The binder covered a largely hydrophobic surface on a DUF2505 domain-containing protein from Gammaproteobacteria, where two helical stretches and their neighbouring loops presented leucines, valines, prolines and aromatic rings among basic side chains.

Target sequence: MAVKCQFDRSIDEVWALLCDPDFRVERSIALGELSAECDVEEDGEQVTVKMSREVVRELPSVLARVFNAQQSLVFVENWQPKDGGWEGKMSIEIKKQPVQLGATMSLLPTASGCEYIVSHHCKAKIPLVGGKVEKYVLSQTDDGALDELNYLKAKLTA

Starting minibinder, 72 residues: NNETVDELLEKFADKIVEARRLVAEKGLEGTPDEEATMGLAAALFVFVMAGGTKEEIRQDLSMAEALVRKLS

Predicted structure:
């Protein structure tokens, strides 16, 4: 499913924040994550964003016996220019989970500013229950993307 | 059956913990039995967070019980 966010700011303003490792870390902490590290590398027209994020989830007692409340996530985004903006691919590693999680993204000009689009994909390596797990994971990634994009929008209007 | 959803979920979690112990004890990391254990844990997670019927939970509990028996 695609999540879309329209910005009434120039693509350069939005892109500058997305490429700012301090903003990336600030956002993670503001959204309640335990810690984050971010590195942004530019090589010609290519941009790579790498993040390590530590999140803590309050788990019901039955799940706390089976799952670590703390999860480690590794994100790698690779971006390149497209159509006056940017297109990218993301891989998301959720350590100790049997899922392949990633996304495609774009940040493209619109008549009034720019629009960010992200579409997540998930493959669970679980033959019997994989579809149920995939659906749940994708619902959580959509919600997470909305929270991140809303924070970015609020930052730009503050 | 007179068991509550919560009681069934506790039994399910117990069997997953037991299966993990057996996988570790027998050095079965990276095998289909570890993958099955991880899948049952994911199913438990979804039942707790998003809901499930007693019938659905009993079915997956039965699979966890069978896995523990196989590994024992």
């Amino acid at each position: 499913m695609a999540v879309k966010c329209q910005f009434d700011r120039s693509i350069d303003e939005v892109w500058a924040l997305l490429c700012d490792p301090d903003f990336r870390v600030e956002r993670s902490i503001a959204l309640g994550e335990l810690s984050a590290e971010c590195d942004v590398e530019e090589d010609g027209e290519q941009v790579t964003v790498k993040m390590s994020r530590e999140v803590v989830r309050e788990l019901p007692s039955v799940l706390a016996r089976v799952f670590n409340a703390q999860q480690s996530l590794v994100f790698v985004e690779n971006w390149q220019p497209k159509d006056g903006g940017w297109e990218g691919k993301m891989s998301i590693e959720i350590k100790k989970q049997p899922v392949q999680l990633g996304a495609t993204m774009s940040l493209l000009p619109t008549a009034s500013g720019c629009e960010y689009i992200v579409s997540h994909h998930c493959k669970a390596k679980i033959p019997l229950v994989g579809g149920k797990v995939e659906k749940y994971v994708l619902s959580q990634t959509d919600d997470g993307a909305l929270d991140e994009l809303n924070y970015l929008k609020a930052k730009l209007t503050a | 059956n007179n068991e509550t959803v919560d009681e069934l979920l506790e039994k399910f979690a117990d069997k997953i913990v037991e299966a993990r112990r057996l996988v570790a004890e027998k050095g079965l990391e990276g095998t289909p039995d570890e993958e099955a254990t991880m899948g049952l844990a994911a199913a438990l997670f979804v039942f707790v967070m998003a809901g499930g019927t007693k019938e659905e939970i009993r079915q997956d509990l039965s699979m966890a019980e069978a896995l523990v028996r196989k590994l024992s």

All structures and binding outcomes described here were computed, and none was measured in a laboratory.

In the starting design, helix 1 of the binder placed E10, D14 and R20 against target V62, R65 and V66. Helix 2 supplied most of the nonpolar contact, with L44, F45, V46, V48 and M49 spanning from target L63 and F67 to V133 and Y136. Helix 3 met target L128. Each trial made swaps in the parent sequence, meaning the best binder up to that point.

Trial 1 swapped V to F at position 17 and L to Y at position 44. Following these swaps, the binder was predicted to bind much less tightly. Y44 still lay against target L63 and V66, but binder E10 lost its hold on target V62 and R65. The larger rings may have displaced helix 1, though neither was tested alone.

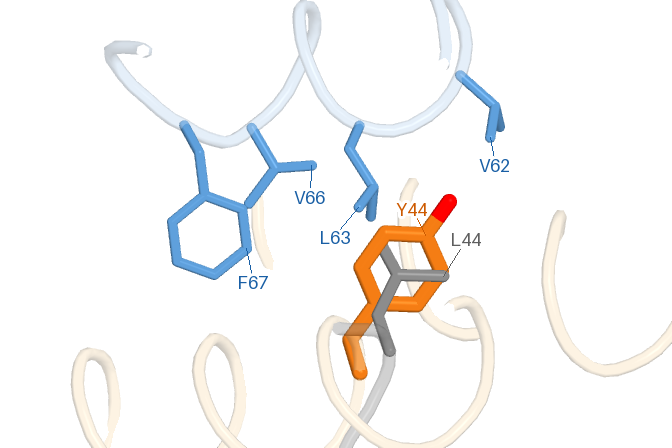
L to Y at position 44 near target V62, L63, V66 and F67, with the old side chain gray, the new one orange and target residues blue. In every panel, a dashed line is a polar contact in that particular model; the text goes by what most predictions agree on, which may be fewer bonds.

Trial 2 combined E to W at position 10, G to N at 39, A to V at 41 and A to T at 50, which made for an essentially unchanged binder in the prediction. W10 traded glutamate's salt bridge and hydrogen bond to target R65 for packing along S61, V62 and R65. Binder N39 reached target P127, while contacts elsewhere were both gained and lost, perhaps cancelling out.

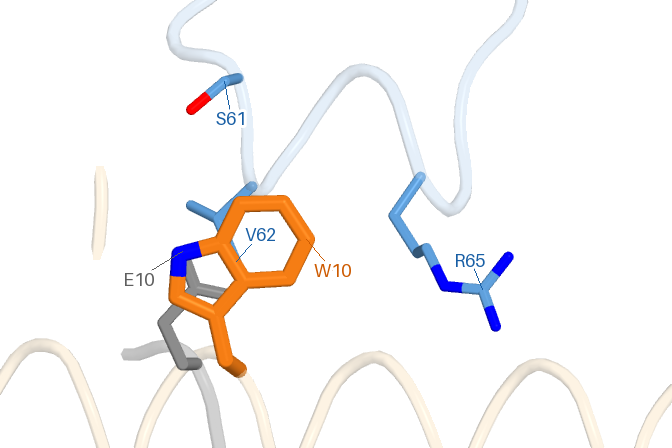
E to W at position 10, beside target S61, V62 and R65.

Trial 3 swapped N to D at position 1, A to R at 36, M to I at 38 and G to A at 39. With these included, the binder was expected to track the parent sequence closely. Positions 1 and 36 had no lasting contact, I38 rested on target P98 as methionine had, and A39 only grazed target I126.

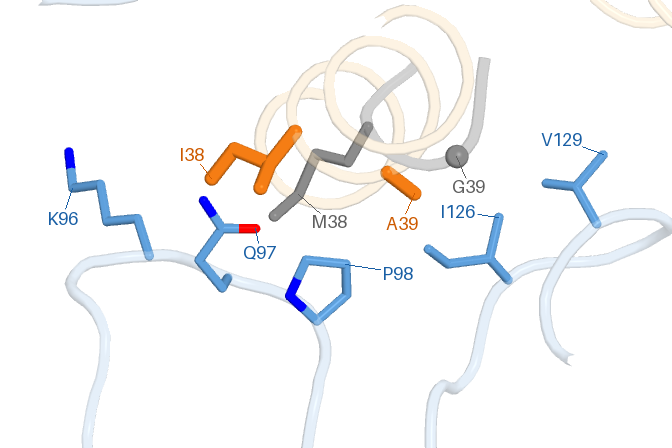
M to I at position 38 and G to A at 39, with target K96, Q97, P98, I126 and V129.

Trial 4 swapped E to W at position 10, M to E at 38, V to Q at 46 and F to D at 47. In silico, affinity declined relative to the parent sequence. Q46 hydrogen-bonded to the backbone of target K132 but gave up valine's packing on V133 and Y136. Since W10 had been tolerated earlier, the added polarity on helix 2 seemed the likelier cause.

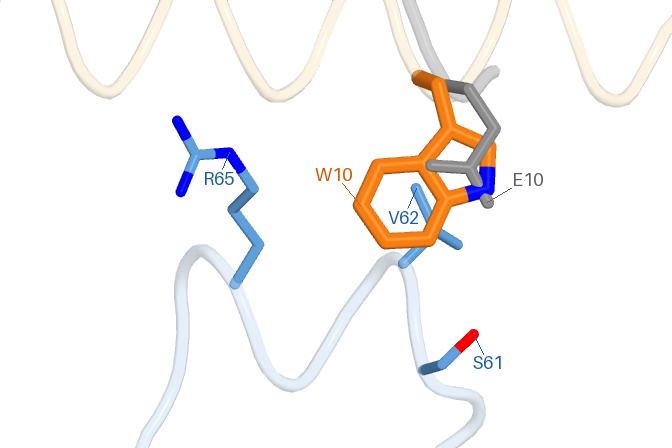
E to W at position 10, with target S61, V62 and R65.

In trial 5, following A to K at position 43 and F to I at position 45, the binder was predicted to bind less tightly. F45 had spanned target R57, L63, F67 and Y136, whereas I45 reached only F67, suggesting that the ring's breadth mattered. K43 stayed on target V129, although a charge there may also have had a cost.

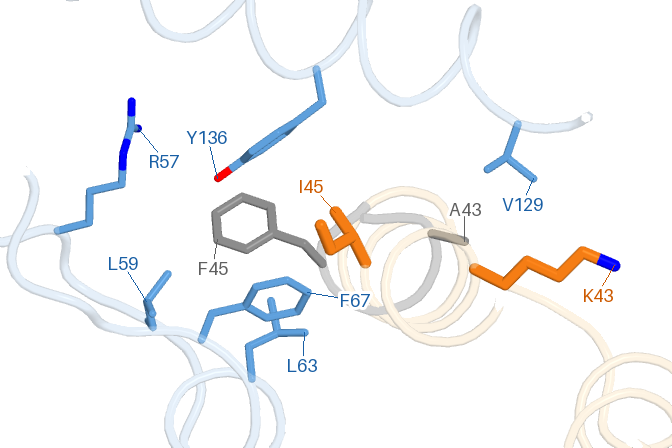
F to I at position 45 and A to K at 43, among target R57, L59, L63, F67, V129 and Y136.

In trial 6, G to Y at position 39 and F to A at position 45 made for a worse predicted binder. Y39 gained packing on target I126, while A45 kept target L63 and F67 but fell short of R57 and Y136. This again pointed to the missing ring, without isolating it.

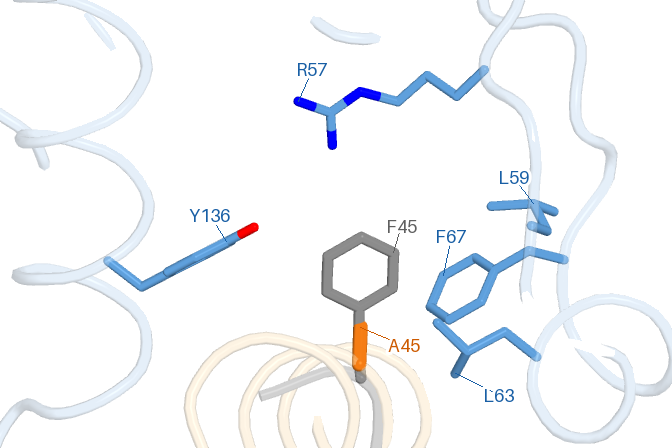
F to A at position 45, facing target R57, L59, L63, F67 and Y136.

Trial 7 swapped E to V at position 10 and A to Y at position 13. With both included, the binder was expected to underperform the parent sequence by a wide margin. It could not be placed reliably on the target, so its new contacts were unknown. Valine could not keep the salt bridge to target R65, and tyrosine may have crowded target V62, R65 and V66.

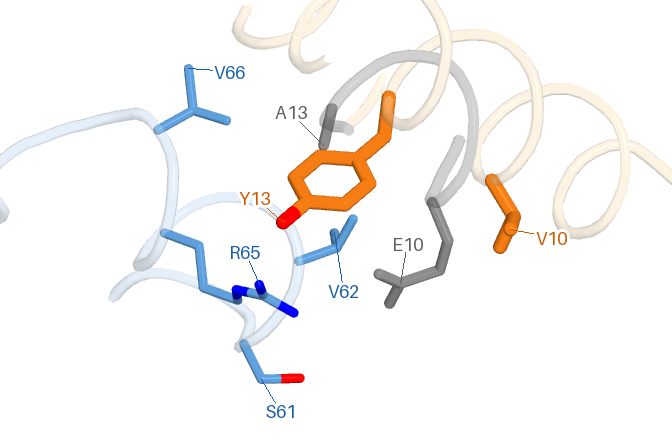
A to Y at position 13 and E to V at 10, near target S61, V62, R65 and V66.

Trial 8 swapped G to S at position 39 and D to H at position 60. Computed affinity improved greatly over the parent sequence. Binder D60 had only brushed target V129, whereas H60 settled against L128, and binder F47 now packed against V129 too. S39 lightly touched target K125, I126 and P127. Replacing a carboxylate with a ring plausibly suited this nonpolar loop, although the swaps were not separated. Both were carried forward.

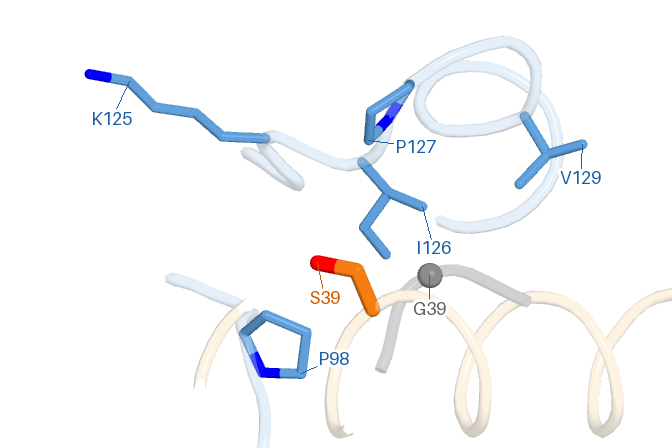
G to S at position 39, near target P98, K125, I126, P127 and V129.

Trial 9 swapped R to V at position 20, S to E at 39, V to F at 48 and G to D at 52. The resulting binder was predicted to bind far less tightly. V20 lost arginine's packing and hydrogen bond with target V66, while F48 kept valine's partners. D52 formed a salt bridge with target K132, but binder E56 lost its own, so the new pairing probably added little.

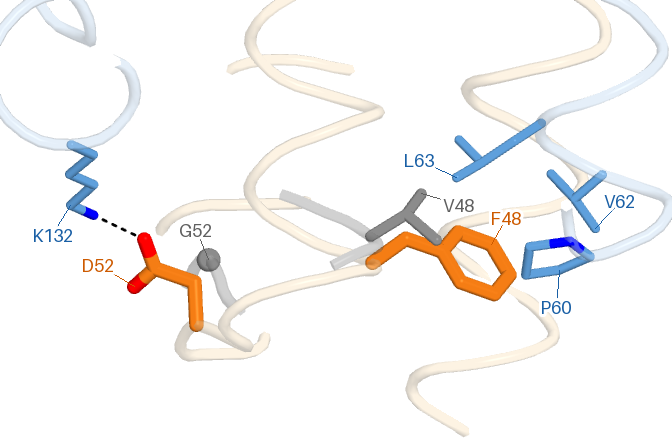
V to F at position 48 and G to D at 52, with target P60, V62, L63 and K132.

Trial 10 combined N to S at position 1, V to P at 5, F to L at 12 and F to M at 47, which made for a better binder in the prediction. Of these positions only 47 touched the target, at V129 before and after. Binder V46 and E56 joined it there, and binder H60 gained a hydrogen bond to the backbone of target P127. Flexible methionine may have let the loop fit more closely, though the distant swaps could have contributed. All four entered the parent sequence.

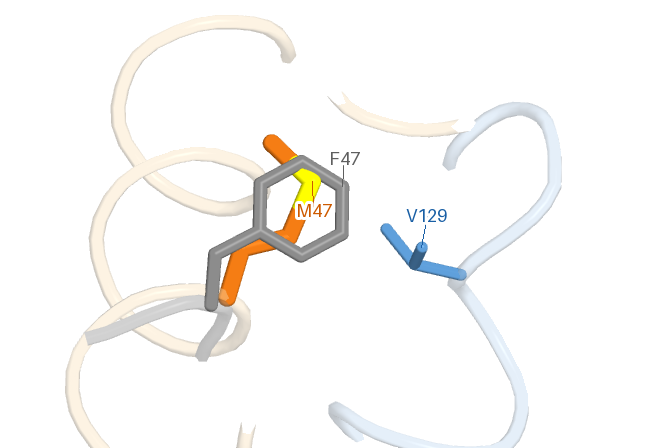
F to M at position 47, beside target V129.

Trial 11 swapped V to A at position 17, A to Y at 43, G to D at 52 and E to Y at 56. Carrying these, the binder was expected to fall far behind the parent sequence. E56 had packed against target V129 and paired with K132, but Y56 did neither, and binder M47 also left V129. The salt bridge from D52 to target K132 apparently could not compensate.

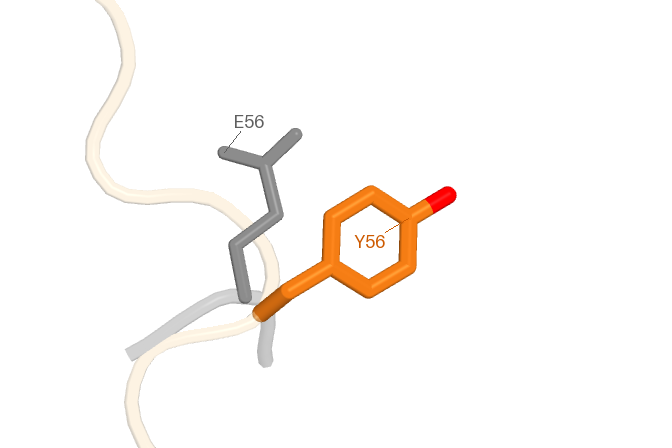
E to Y at position 56, with the old binder laid onto the new pose and no target residue near enough to draw.

Trial 12 swapped M to E at position 38, S to A at 39, Q to E at 59 and M to E at 63. In silico, affinity declined sharply. The methionines had rested on target K96 and P127, which their replacements barely reached, while E59 stayed on target L128. Charged groups probably made poor partners for this nonpolar loop.

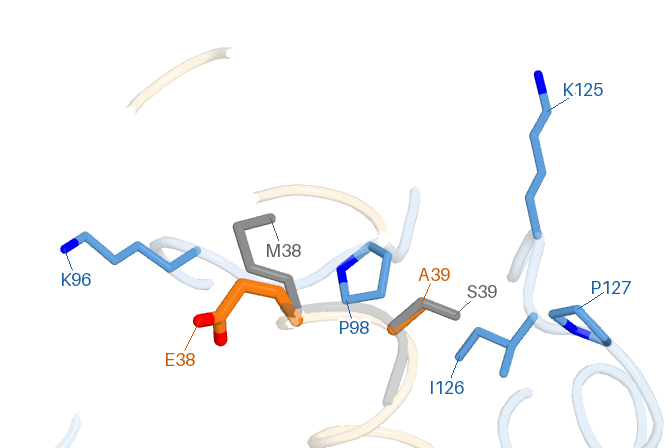
S to A at position 39 and M to E at 38, near target K96, P98, K125, I126 and P127.

Trial 13 swapped A to L at position 13, R to Y at 20, M to Y at 38 and L to F at 44. Following these swaps, modelled binding was less tight. L13 and F44 added packing on the target helix bearing V66, but Y20 lost the hydrogen bond to its backbone. Binder E10 slipped off target V62, and binder V48 off target P60, possibly because of the added bulk.

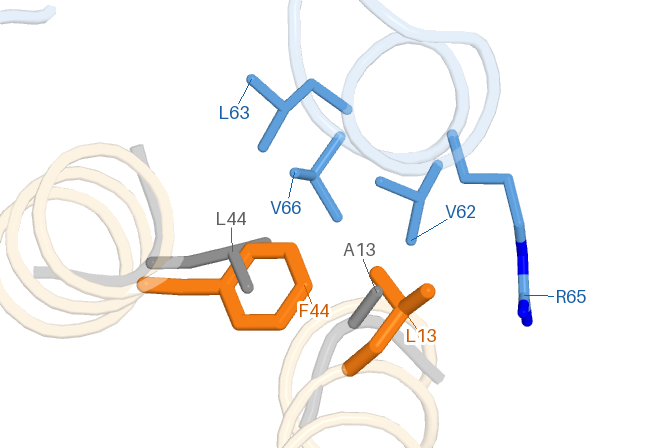
L to F at position 44 and A to L at 13, against target V62, L63, R65 and V66.

In trial 14, M to N at position 38 and S to D at position 39 made for a binder of about the same predicted strength. N38 gave up packing on target K96, and D39 remained at the fringe of the interface. Neither the methionine nor the serine therefore seemed essential.

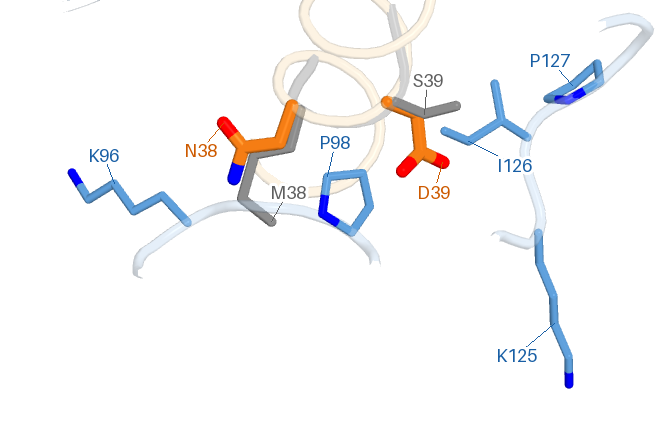
S to D at position 39 and M to N at 38, near target K96, P98, K125, I126 and P127.

Trial 15 swapped R to Q at position 20, F to Y at 45, H to T at 60 and A to E at 66. With these included, the binder was expected to stay close to the parent sequence. Q20 preserved the hydrogen bond to target V66, Y45 kept the ring's partners, and position 66 made no lasting contact. T60 lost most of histidine's hold on target P127, L128 and V129, and the contacts did not explain why that was tolerated.

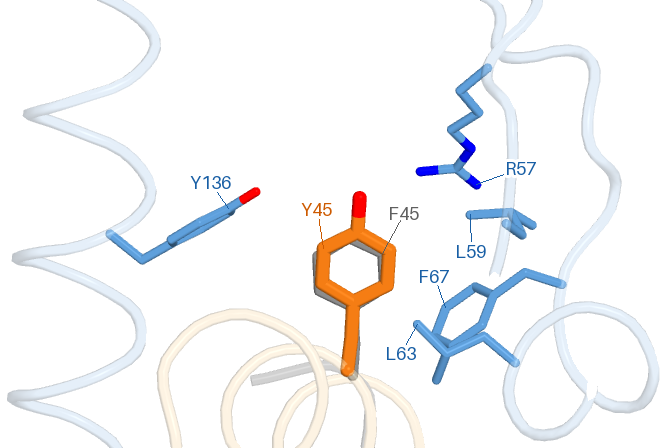
F to Y at position 45, among target R57, L59, L63, F67 and Y136.

Trial 16 swapped M to V at position 47 and M to Y at position 49. Computed affinity fell far below that of the parent sequence. The shorter V47 no longer reached target V129. Y49 kept target L63 and Y136 but lost P60, and binder V48 came away from target P60 and V62. Methionine's reach and flexibility may have mattered at either position.

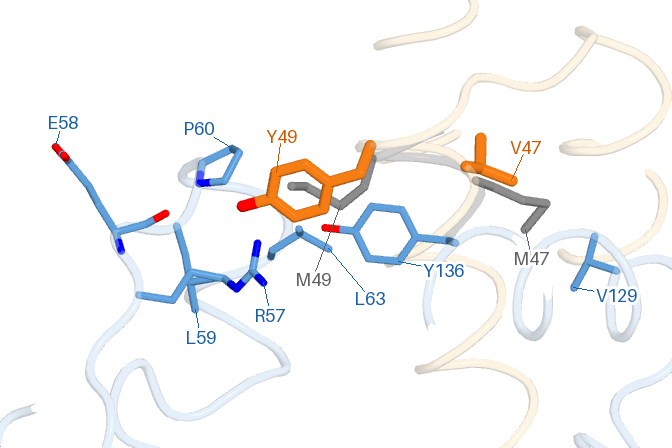
M to Y at position 49 and M to V at 47, with target residues including P60, L63, V129 and Y136.

Trial 17 swapped D to E at position 14, R to K at 20, L to K at 44 and F to I at 45. This binder was predicted to bind much less tightly. E14 lost the salt bridge to target R65 and I45 lost target Y136, although K20 kept its hydrogen bond. K44 brought a charge against target L63 and V66, where shedding water would likely be costly.

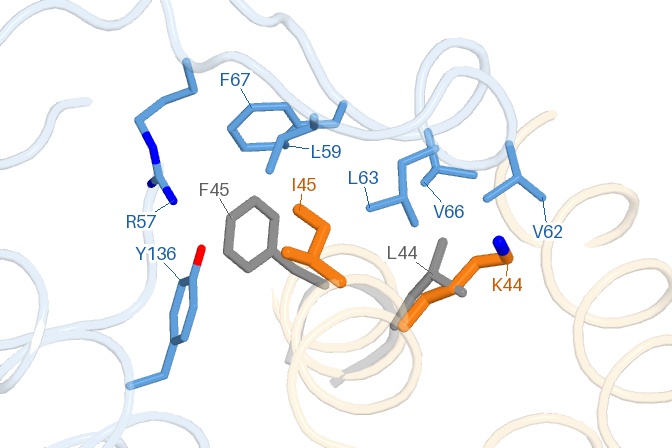
F to I at position 45 and L to K at 44, with target residues including L63, V66, F67 and Y136.

In trial 18, E to D at position 10 and F to Y at position 45 made for a practically unchanged binder in the prediction. D10 no longer packed against target V62 but retained the salt bridge and hydrogen bond to R65. Y45 again covered target L63, F67 and Y136, so both swaps appeared to preserve the useful chemistry.

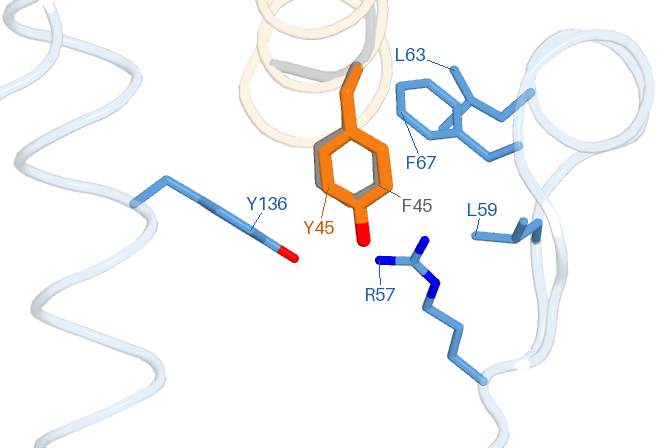
F to Y at position 45, facing target R57, L59, L63, F67 and Y136.

The best design was the one from trial 10, carrying S39 and H60 from trial 8 together with S1, P5, L12 and M47. It was predicted to bind far better than the starting design, with a confidently modelled interface.

Final sequence: SNETPDELLEKLADKIVEARRLVAEKGLEGTPDEEATMSLAAALFVMVMAGGTKEEIRQHLSMAEALVRKLS

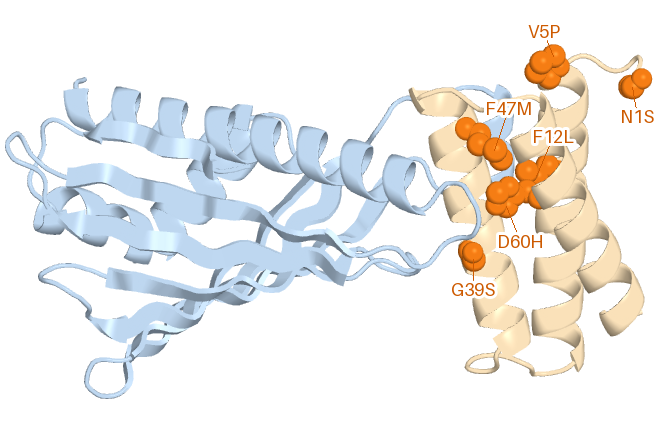
The whole final complex, with the target pale blue, the binder pale orange and side chains that differ from the start as orange spheres.

Overall, the predictions favored a nonpolar helix 2 at the centre of the interface. That meant leucine at 44 against target L63 and V66, phenylalanine or tyrosine at 45 spanning target L63, F67 and Y136, valines at 46 and 48, and methionines at 47 and 49 reaching target V129 and P60. On helix 1 they favored acidic residues at 10 and 14 facing target R65, though tryptophan was tolerated at 10, and a hydrogen-bond donor such as arginine or glutamine at 20 for the backbone of target V66. On helix 3 they favored E56 paired with target K132, and uncharged side chains at 59, 60 and 63 over the target loop from P127 to V129. Binder positions 38 and 39 accepted several kinds of side chain.

Because swaps always came in groups, the features to avoid remained inferences. Weaker predicted binding accompanied bulk at 13, a ring or charge at 44, loss of the ring at 45, polar or short replacements at 46 and 47, loss of the polar contacts from 20 or 56, and added acids facing the target's nonpolar loop.